Client: A phenylalanine lies on one strand of my target, the DUF6593 domain-containing protein from Agaricomycetidae, and I have a 70-residue minibinder modelled against it.

Target: MASHTYELYFTGRDDPRDGCIIMGEDTKHIFFEFETSISDYMTNAQTTISSERKPVACFEWSMGGTQLGFATIGNRHFPMSNLVMPGSSASARQFCSVDGRHFEWRSCYDDPQSYDLFTYNVRIAVFRRYPQATPVGPSHGFMQYTLVHDIPLLEALMALSLNRWIDWGQRVP

Starting binder: MSAVERAEEIFRRAGVDVEEAVKNFRILLRFWKYIGDERLGELALEYFVKAFGLSDEEYRELKRILEENR

Co-folded model of the target and the binder:
């Protein structure tokens, strides 16, 4: 087969900002951890995204309810809203990767906690809110993709996390 | 001897599906290596041990292998 479907388990806490661990099976060596810290004397929270125990990105959440805040990836610093711009419909939000390509997460009509990733009108990945057993414990969801589309994985996962938080994250206990 | 070879000997003695246990143990090794919270590593090992019906002694042996391989 020319292409292979890869899967990421979303394990740890069912909280897209805090305690969510995203890992691939076997040879891909993908391991991301989202961890949010909140100071008692500040209203600002910071989400650190680590890959293999090394910080690779962060969210700096704004005070107040109308703005998300800022994201940092390497030396790029930009509004989080760039990862969740209005998309093709009310249920979709888009982002532009650093290489200029456009992507869009669309929530699924029949399962709104699940999302499809699109480039133009081609579905190139899926996230499914689906509990399953994994070798390291239960997971609450998974993402499937292929290498054919060269998905900017870190940016796509950050955008997915924000979509999930905006839509559902405030309801998680 | 590698961590996987040491674990394989444990699985053989325990009489579990060695091929499946080794496959899953490779995933646990990677989780253990990269998880920042040691408590989560221990919970993952407990889950693994229960899934294959391993004993408390085998839990302790595997934990030693994981800790030494870090």
């Amino acid at each position: 087969m020319a292409s292979h479907t890869y899967e990421l388990y979303f394990t740890g806490r069912d909280d897209p900002r805090d305690g969510c661990i995203i890992m691939g099976e076997d040879t891909k060596h993908i391991f991301f951890e989202f961890e949010t810290s909140i100071s008692d004397y500040m209203t600002n929270a910071q989400t650190t995204i680590s890959s293999e125990r090394k910080p690779v990105a962060c969210f700096e959440w704004s005070m107040g309810g109308t703005q998300l805040g800022f994201a940092t990836i390497g030396n790029r610093h930009f509004p989080m809203s760039n990862l969740v711009m209005p998309g093709s419909s009310a249920s979709a939000r888009q982002f532009c990767s650093v290489d200029g390509r456009h992507f869009e997460w669309r929530s699924c009509y029949d399962d709104p906690q699940s999302y499809d990733l699109f480039t133009y009108n081609v579905r190139i990945a899926v996230f499914r809110r689906y509990p399953q057993a994994t070798p390291v414990g239960p997971s609450h969801g998974f993402m499937q993709y292929t290498l054919v589309h060269d998905i900017p994985l870190l940016e796509a996962l950050m955008a997915l996390s924000l979509n999930r938080w905006i839509d559902w994250g405030q309801r998680v206990p | 001897m590698s961590a996987v070879e040491r674990a394989e000997e444990i699985f053989r003695r325990a009489g579990v599906d060695v091929e499946e246990a080794v496959k899953n143990f490779r995933i646990l090794l990677r989780f253990w290596k990269y998880i920042g919270d040691e408590r989560l590593g221990e919970l993952a090992l407990e889950y693994f041990v229960k899934a294959f019906g391993l004993s408390d002694e085998e839990y302790r042996e595997l934990k030693r292998i994981l800790e030494e391989n870090r």

What surrounds that phenylalanine?

Consultant: Target Phe31 forms a hydrophobic patch with Ile21, Met23 and Val136, flanked by Pro135, Pro138 and charged residues. The binder approaches with its second and third helices and the loop between them. All structures and binding effects here are computed, not measured.

Client: Is it true that mutating the binder's own Phe31 to Ile would leave binding unaffected?

Consultant: No, predicted binding drops sharply. This second-helix ring rests against target Ile21, Met23, Phe31 and Val136, and the mutant has no reliable placement. Ile is hydrophobic too, but probably cannot span that patch. Phe stays.

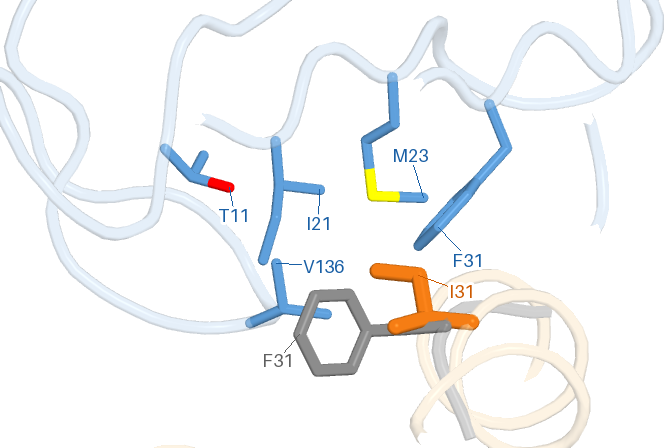
Binder Phe31 to Ile, overlaid on the earlier pose near target Ile21, Met23, Phe31 and Val136, with the old side chain gray, the new orange and target residues blue. Only one of the repeated predictions is pictured each time, with dashes for its possible hydrogen bonds; the text goes by what most predictions agree on, which may be fewer bonds.

Client: Would I regret ordering Arg30 to Thr, Leu43 to Tyr and Phe52 to Tyr together?

Consultant: No, predicted binding improves, making this the best design so far. In the second helix, Arg30 hydrogen-bonded to the backbone of target Gly24 and Ile30, whereas Thr only grazes target Thr27. In the third, Tyr43 reaches target Pro138, which Leu did not, and position 52 still has no lasting contact. Binder Leu28 also gains target Val136. Aromatic rings suit proline, but no mutation can take the credit alone.

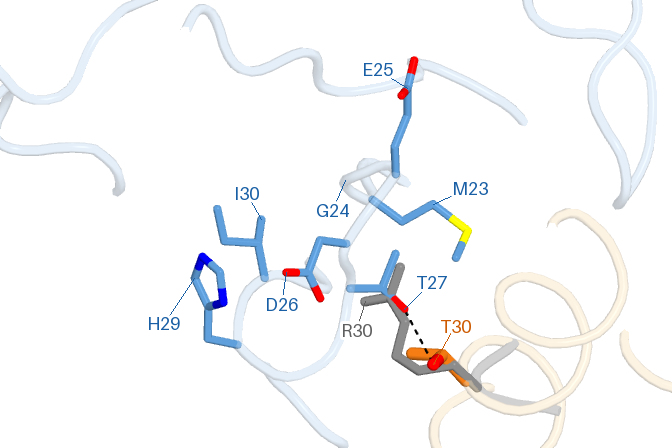
Binder Arg30 to Thr, near target Gly24, Thr27, His29 and Ile30.

Client: Can I order Leu28 to Ala, Phe31 to Tyr and Lys33 to Gln without worrying about losing binding?

Consultant: No, expect a large loss against the best design so far. Within the second helix, Leu28 touched target Val136, Phe31 covered the hydrophobic patch, and Lys33's backbone hydrogen-bonded to target Arg53. The mutant's position is uncertain. Lost bulk or a buried hydroxyl could be responsible.

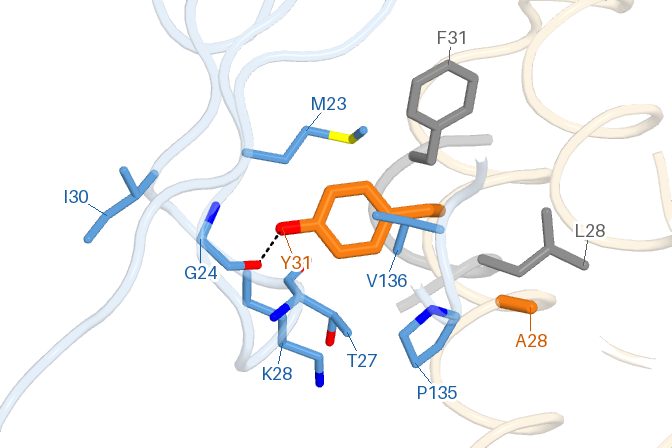
Binder Phe31 to Tyr and Leu28 to Ala, near target Met23, Pro135 and Val136.

Client: With Tyr34 to Val, would you call the result a stronger or weaker binder?

Consultant: Much weaker, by prediction. Tyr34, late in the second helix, lies against target Phe31 and Glu52, and with Val no convincing complex forms. A short, branched side chain probably lacks the reach, and it suits helices less well.

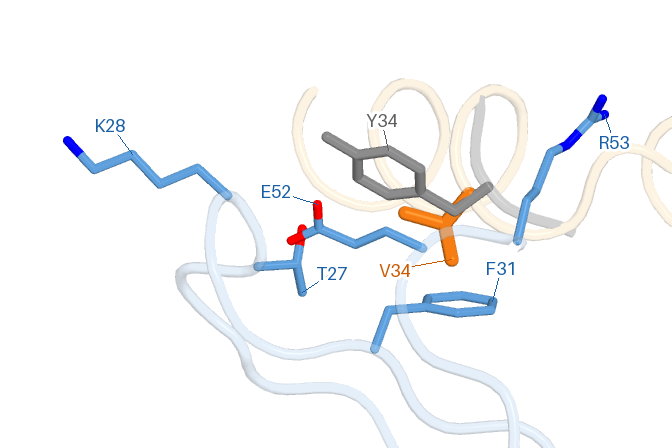
Binder Tyr34 to Val, overlaid on the earlier pose near target Phe31, Glu52 and Arg53.

Client: Does Tyr47 to Phe improve recognition of the target?

Consultant: No, predicted recognition worsens. This third-helix ring keeps target Gly137 and Pro138 and adds Ala133, but binder Tyr43 loses Pro138. The hydroxyl may help position the two rings, though no hydrogen bond to the target explains it. Tyr stays.

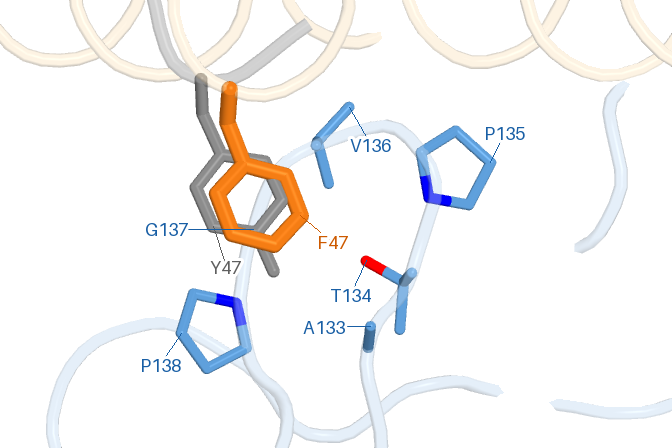
Binder Tyr47 to Phe, near target Ala133, Gly137 and Pro138.

Client: Would Ile27 to Thr, Tyr47 to Thr and Phe48 to Tyr leave binding unaffected?

Consultant: No, computed binding falls steeply. Ile27, in the second helix, touched target Met23, Glu25 and Pro135. In the third, Tyr47 covered target Gly137 and Pro138, and Phe48 brushed Pro135. The mutant finds no dependable pose, perhaps because two threonines offer too little nonpolar surface.

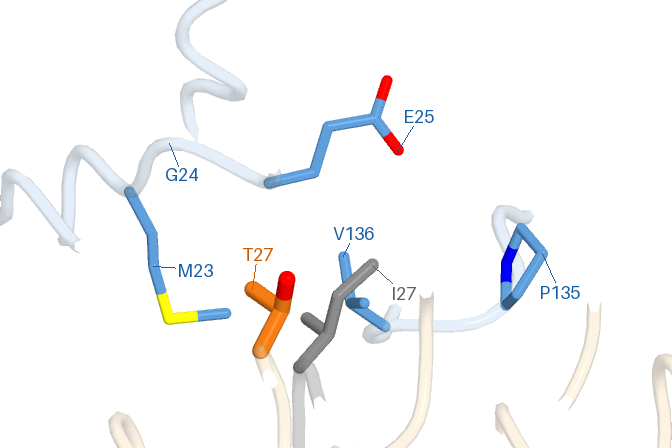
Binder Ile27 to Thr, near target Met23, Glu25 and Pro135.

Client: Is Phe31 to Tyr with Lys33 to Glu and Ala44 to Leu an order I'd regret?

Consultant: Probably, as predicted binding gets far worse, with no trustworthy pose. Besides adding a hydroxyl over the hydrophobic patch, this reverses the charge at 33 and enlarges third-helix Ala44, which sits against target Val136. Crowding is plausible, but the effects cannot be separated.

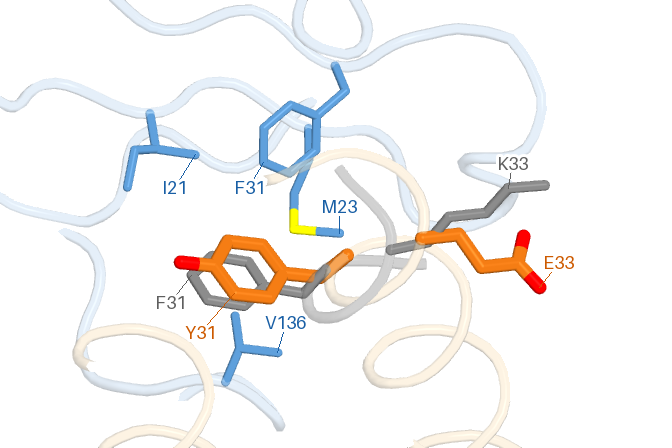
Binder Phe31 to Tyr and Lys33 to Glu, overlaid on the earlier pose with target Ile21, Met23, Phe31 and Val136.

Client: Can I safely order Asn24 to Ser, Phe31 to Leu and Phe48 to Ala?

Consultant: No, binding likely drops a long way. Asn24, in the second helix, touched target Pro135, as Phe48 did lightly, while Phe31 covered the patch. All three shrink, which may leave gaps, and the model cannot place this mutant with confidence.

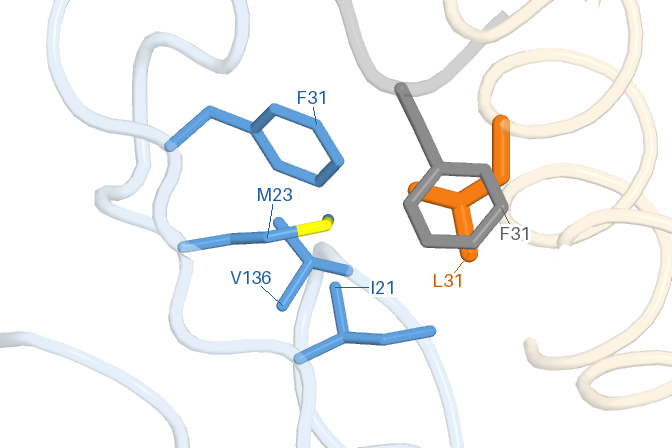
Binder Phe31 to Leu, near target Ile21, Met23, Phe31 and Val136.

Client: Would Phe31 to Leu alone make a stronger or weaker binder?

Consultant: Far weaker in the prediction, again without a settled pose. This mutation is therefore enough to cause such a loss by itself. Like Ile, Leu apparently cannot replace a flat ring across those four target residues.

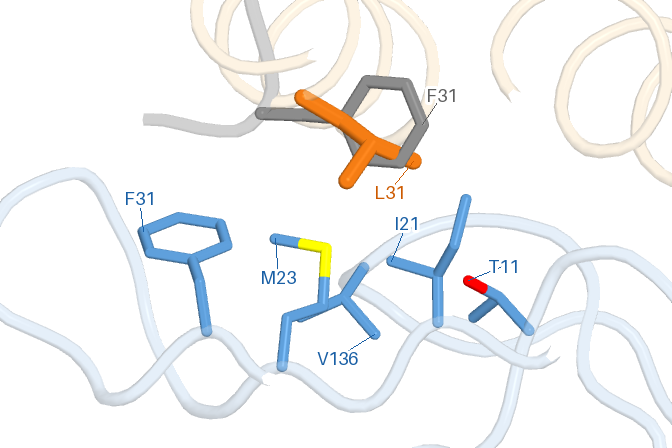
Binder Phe31 to Leu, near target Thr11, Ile21, Met23, Phe31 and Val136.

Client: Does Asn24 to Asp confer better recognition?

Consultant: Yes, predicted recognition improves, and this becomes the best design so far. Asp touches target Pro135 just as Asn did, so the benefit may be indirect. Binder Arg26 gains a salt bridge to target Asp26, and binder Thr30 a hydrogen bond to target Gly24's backbone. Binder Ile27 trades target Glu25 and Pro135 for Tyr9, while binder Leu28 loses Val136.

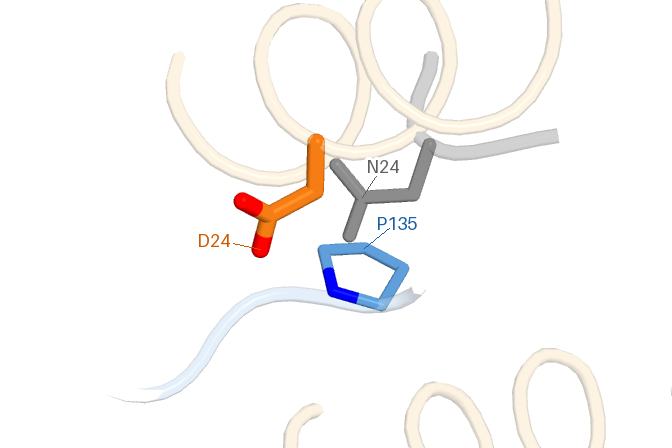
Binder Asn24 to Asp, beside target Pro135.

Client: Is it true that Thr30 to Gln would leave binding unaffected?

Consultant: Yes, predicted binding is essentially unchanged. Both touch target Met23, but Gln hydrogen-bonds to the backbone of target Ile30 instead of Gly24 and Asp26. Binder Ile27 and Leu28 recover their earlier contacts, while the Arg26 salt bridge and two hydrogen bonds elsewhere disappear. These exchanges seem to cancel, and Thr stays.

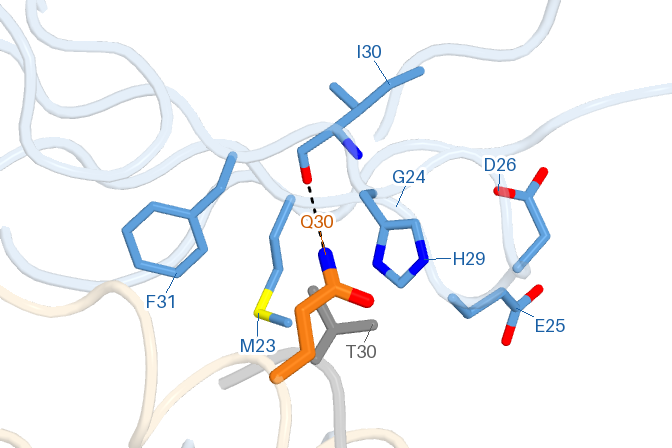
Binder Thr30 to Gln, near target Met23, Gly24, Asp26 and Ile30.

Client: Would I regret ordering Phe31 to Trp?

Consultant: Probably, since modelled binding is far worse and the pose becomes unreliable. Trp is aromatic but may be too large for the space among target Ile21, Met23, Phe31 and Val136. Together with Ile and Leu, it suggests that the patch selects for shape.

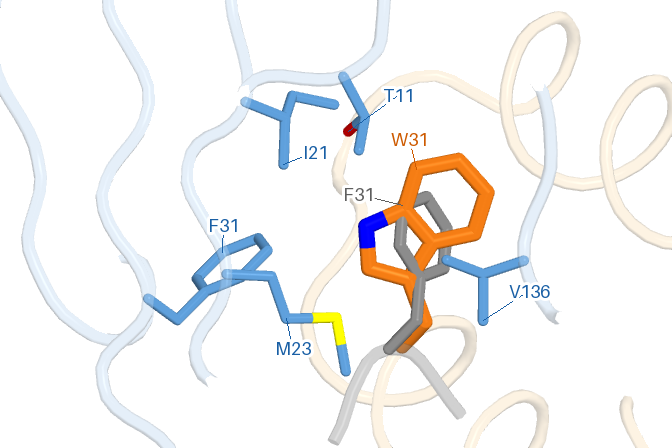
Binder Phe31 to Trp, near target Ile21, Met23, Phe31 and Val136.

Client: Can I order Gly36 to Arg without risking binding?

Consultant: Yes, predicted binding improves, giving a new best design so far. Gly, in the connecting loop, had no persistent contact. Arg forms a salt bridge with target Glu35, lies against Glu33 and Arg53, and hydrogen-bonds to Glu33 through its backbone. The pose shifts: binder Ile27 gains target Pro135 but loses Tyr9 and Met23, Leu28 gains Val136, Ile35 gains Ile21, and the Arg26 salt bridge goes. Positive charge plausibly suits this acidic strand.

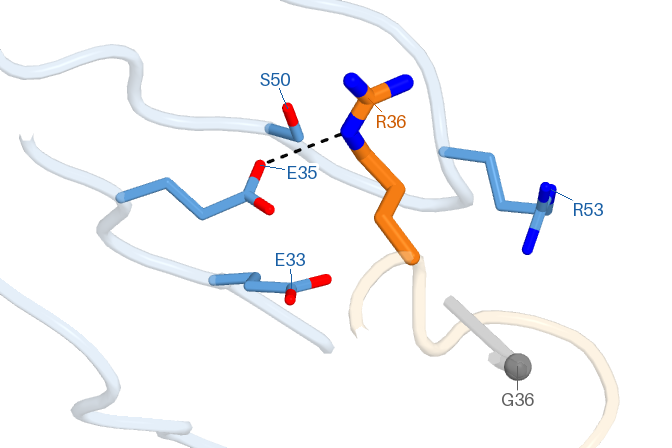
Binder Gly36 to Arg, with the old binder overlaid on the new pose, near target Glu33, Glu35 and Arg53.

Client: Do Phe31 to Tyr, Ile35 to Met and Tyr47 to Phe make a stronger or weaker binder?

Consultant: Much weaker, the model predicts, with no clear placement. Ile35, in the loop, touched target Ile21, Phe31 and Glu33, and its backbone hydrogen-bonded to Arg53. Both ring mutations also alter interface residues, and Tyr47 to Phe was already unfavorable alone, so blame may be shared.

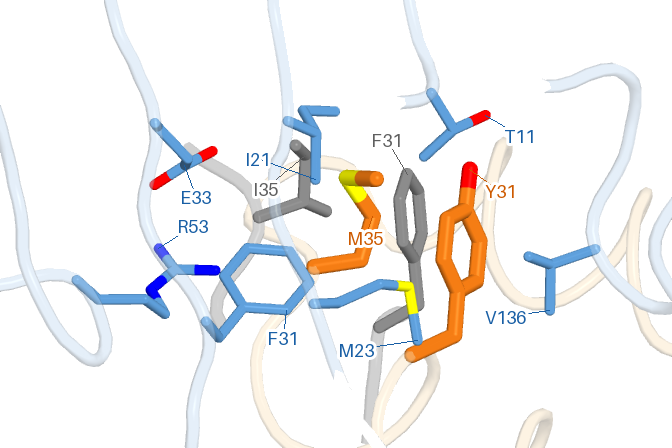
Binder Phe31 to Tyr and Ile35 to Met, near target Ile21, Phe31, Glu33 and Arg53.

Client: Does Ile35 to Met alone improve recognition?

Consultant: No, predicted recognition worsens greatly. Of Ile's partners, Met keeps only target Ile21. Binder Arg36 and Asp37 lose their backbone hydrogen bonds to target Glu33, and binder Leu40 loses Ile21, with little gained elsewhere. Branched Ile may brace the loop better than flexible Met.

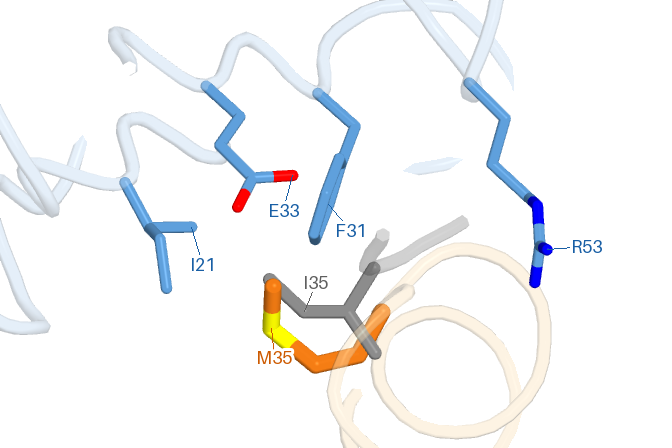
Binder Ile35 to Met, near target Ile21, Phe31, Glu33 and Arg53.

Client: Which design is best overall?

Consultant: The one carrying Asn24 to Asp, Arg30 to Thr, Gly36 to Arg, Leu43 to Tyr and Phe52 to Tyr. Its interface is confidently modelled, and its predicted binding is far better than at the start.

Final binder: MSAVERAEEIFRRAGVDVEEAVKDFRILLTFWKYIRDERLGEYALEYFVKAYGLSDEEYRELKRILEENR

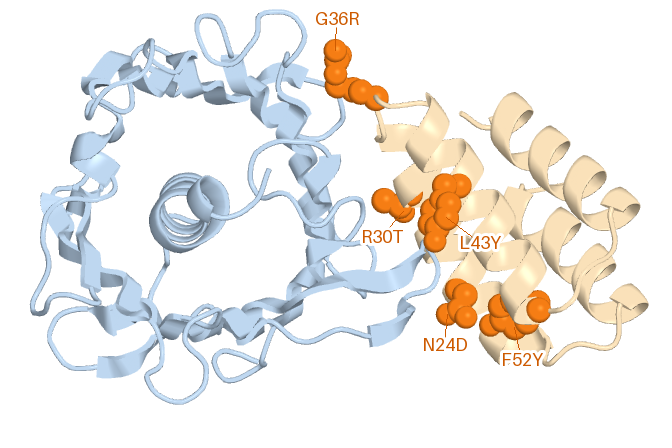
The final complex, with the target pale blue, the binder pale orange and side chains differing from the start as orange spheres.

Client: So what does this target want from a binder?

Consultant: The predictions favor Phe at binder position 31 on the hydrophobic patch, with Tyr34 and Ile35 against target Phe31. They favor Arg36 by target Glu33 and Glu35, Asp24 by Pro135, and Tyr47 on Pro138. Tyr43 joins it there, and Ile27, Leu28, Leu40 and Ala44 add nonpolar contact, though none of these is tested alone. Position 30 accepts Thr or Gln.

They disfavor Ile, Leu or Trp at 31, Val at 34, Met at 35 and, less severely, Phe at 47. Tyr at 31 is suspect too, but appears only in combinations. Around this patch, even a chemically similar side chain can be costly.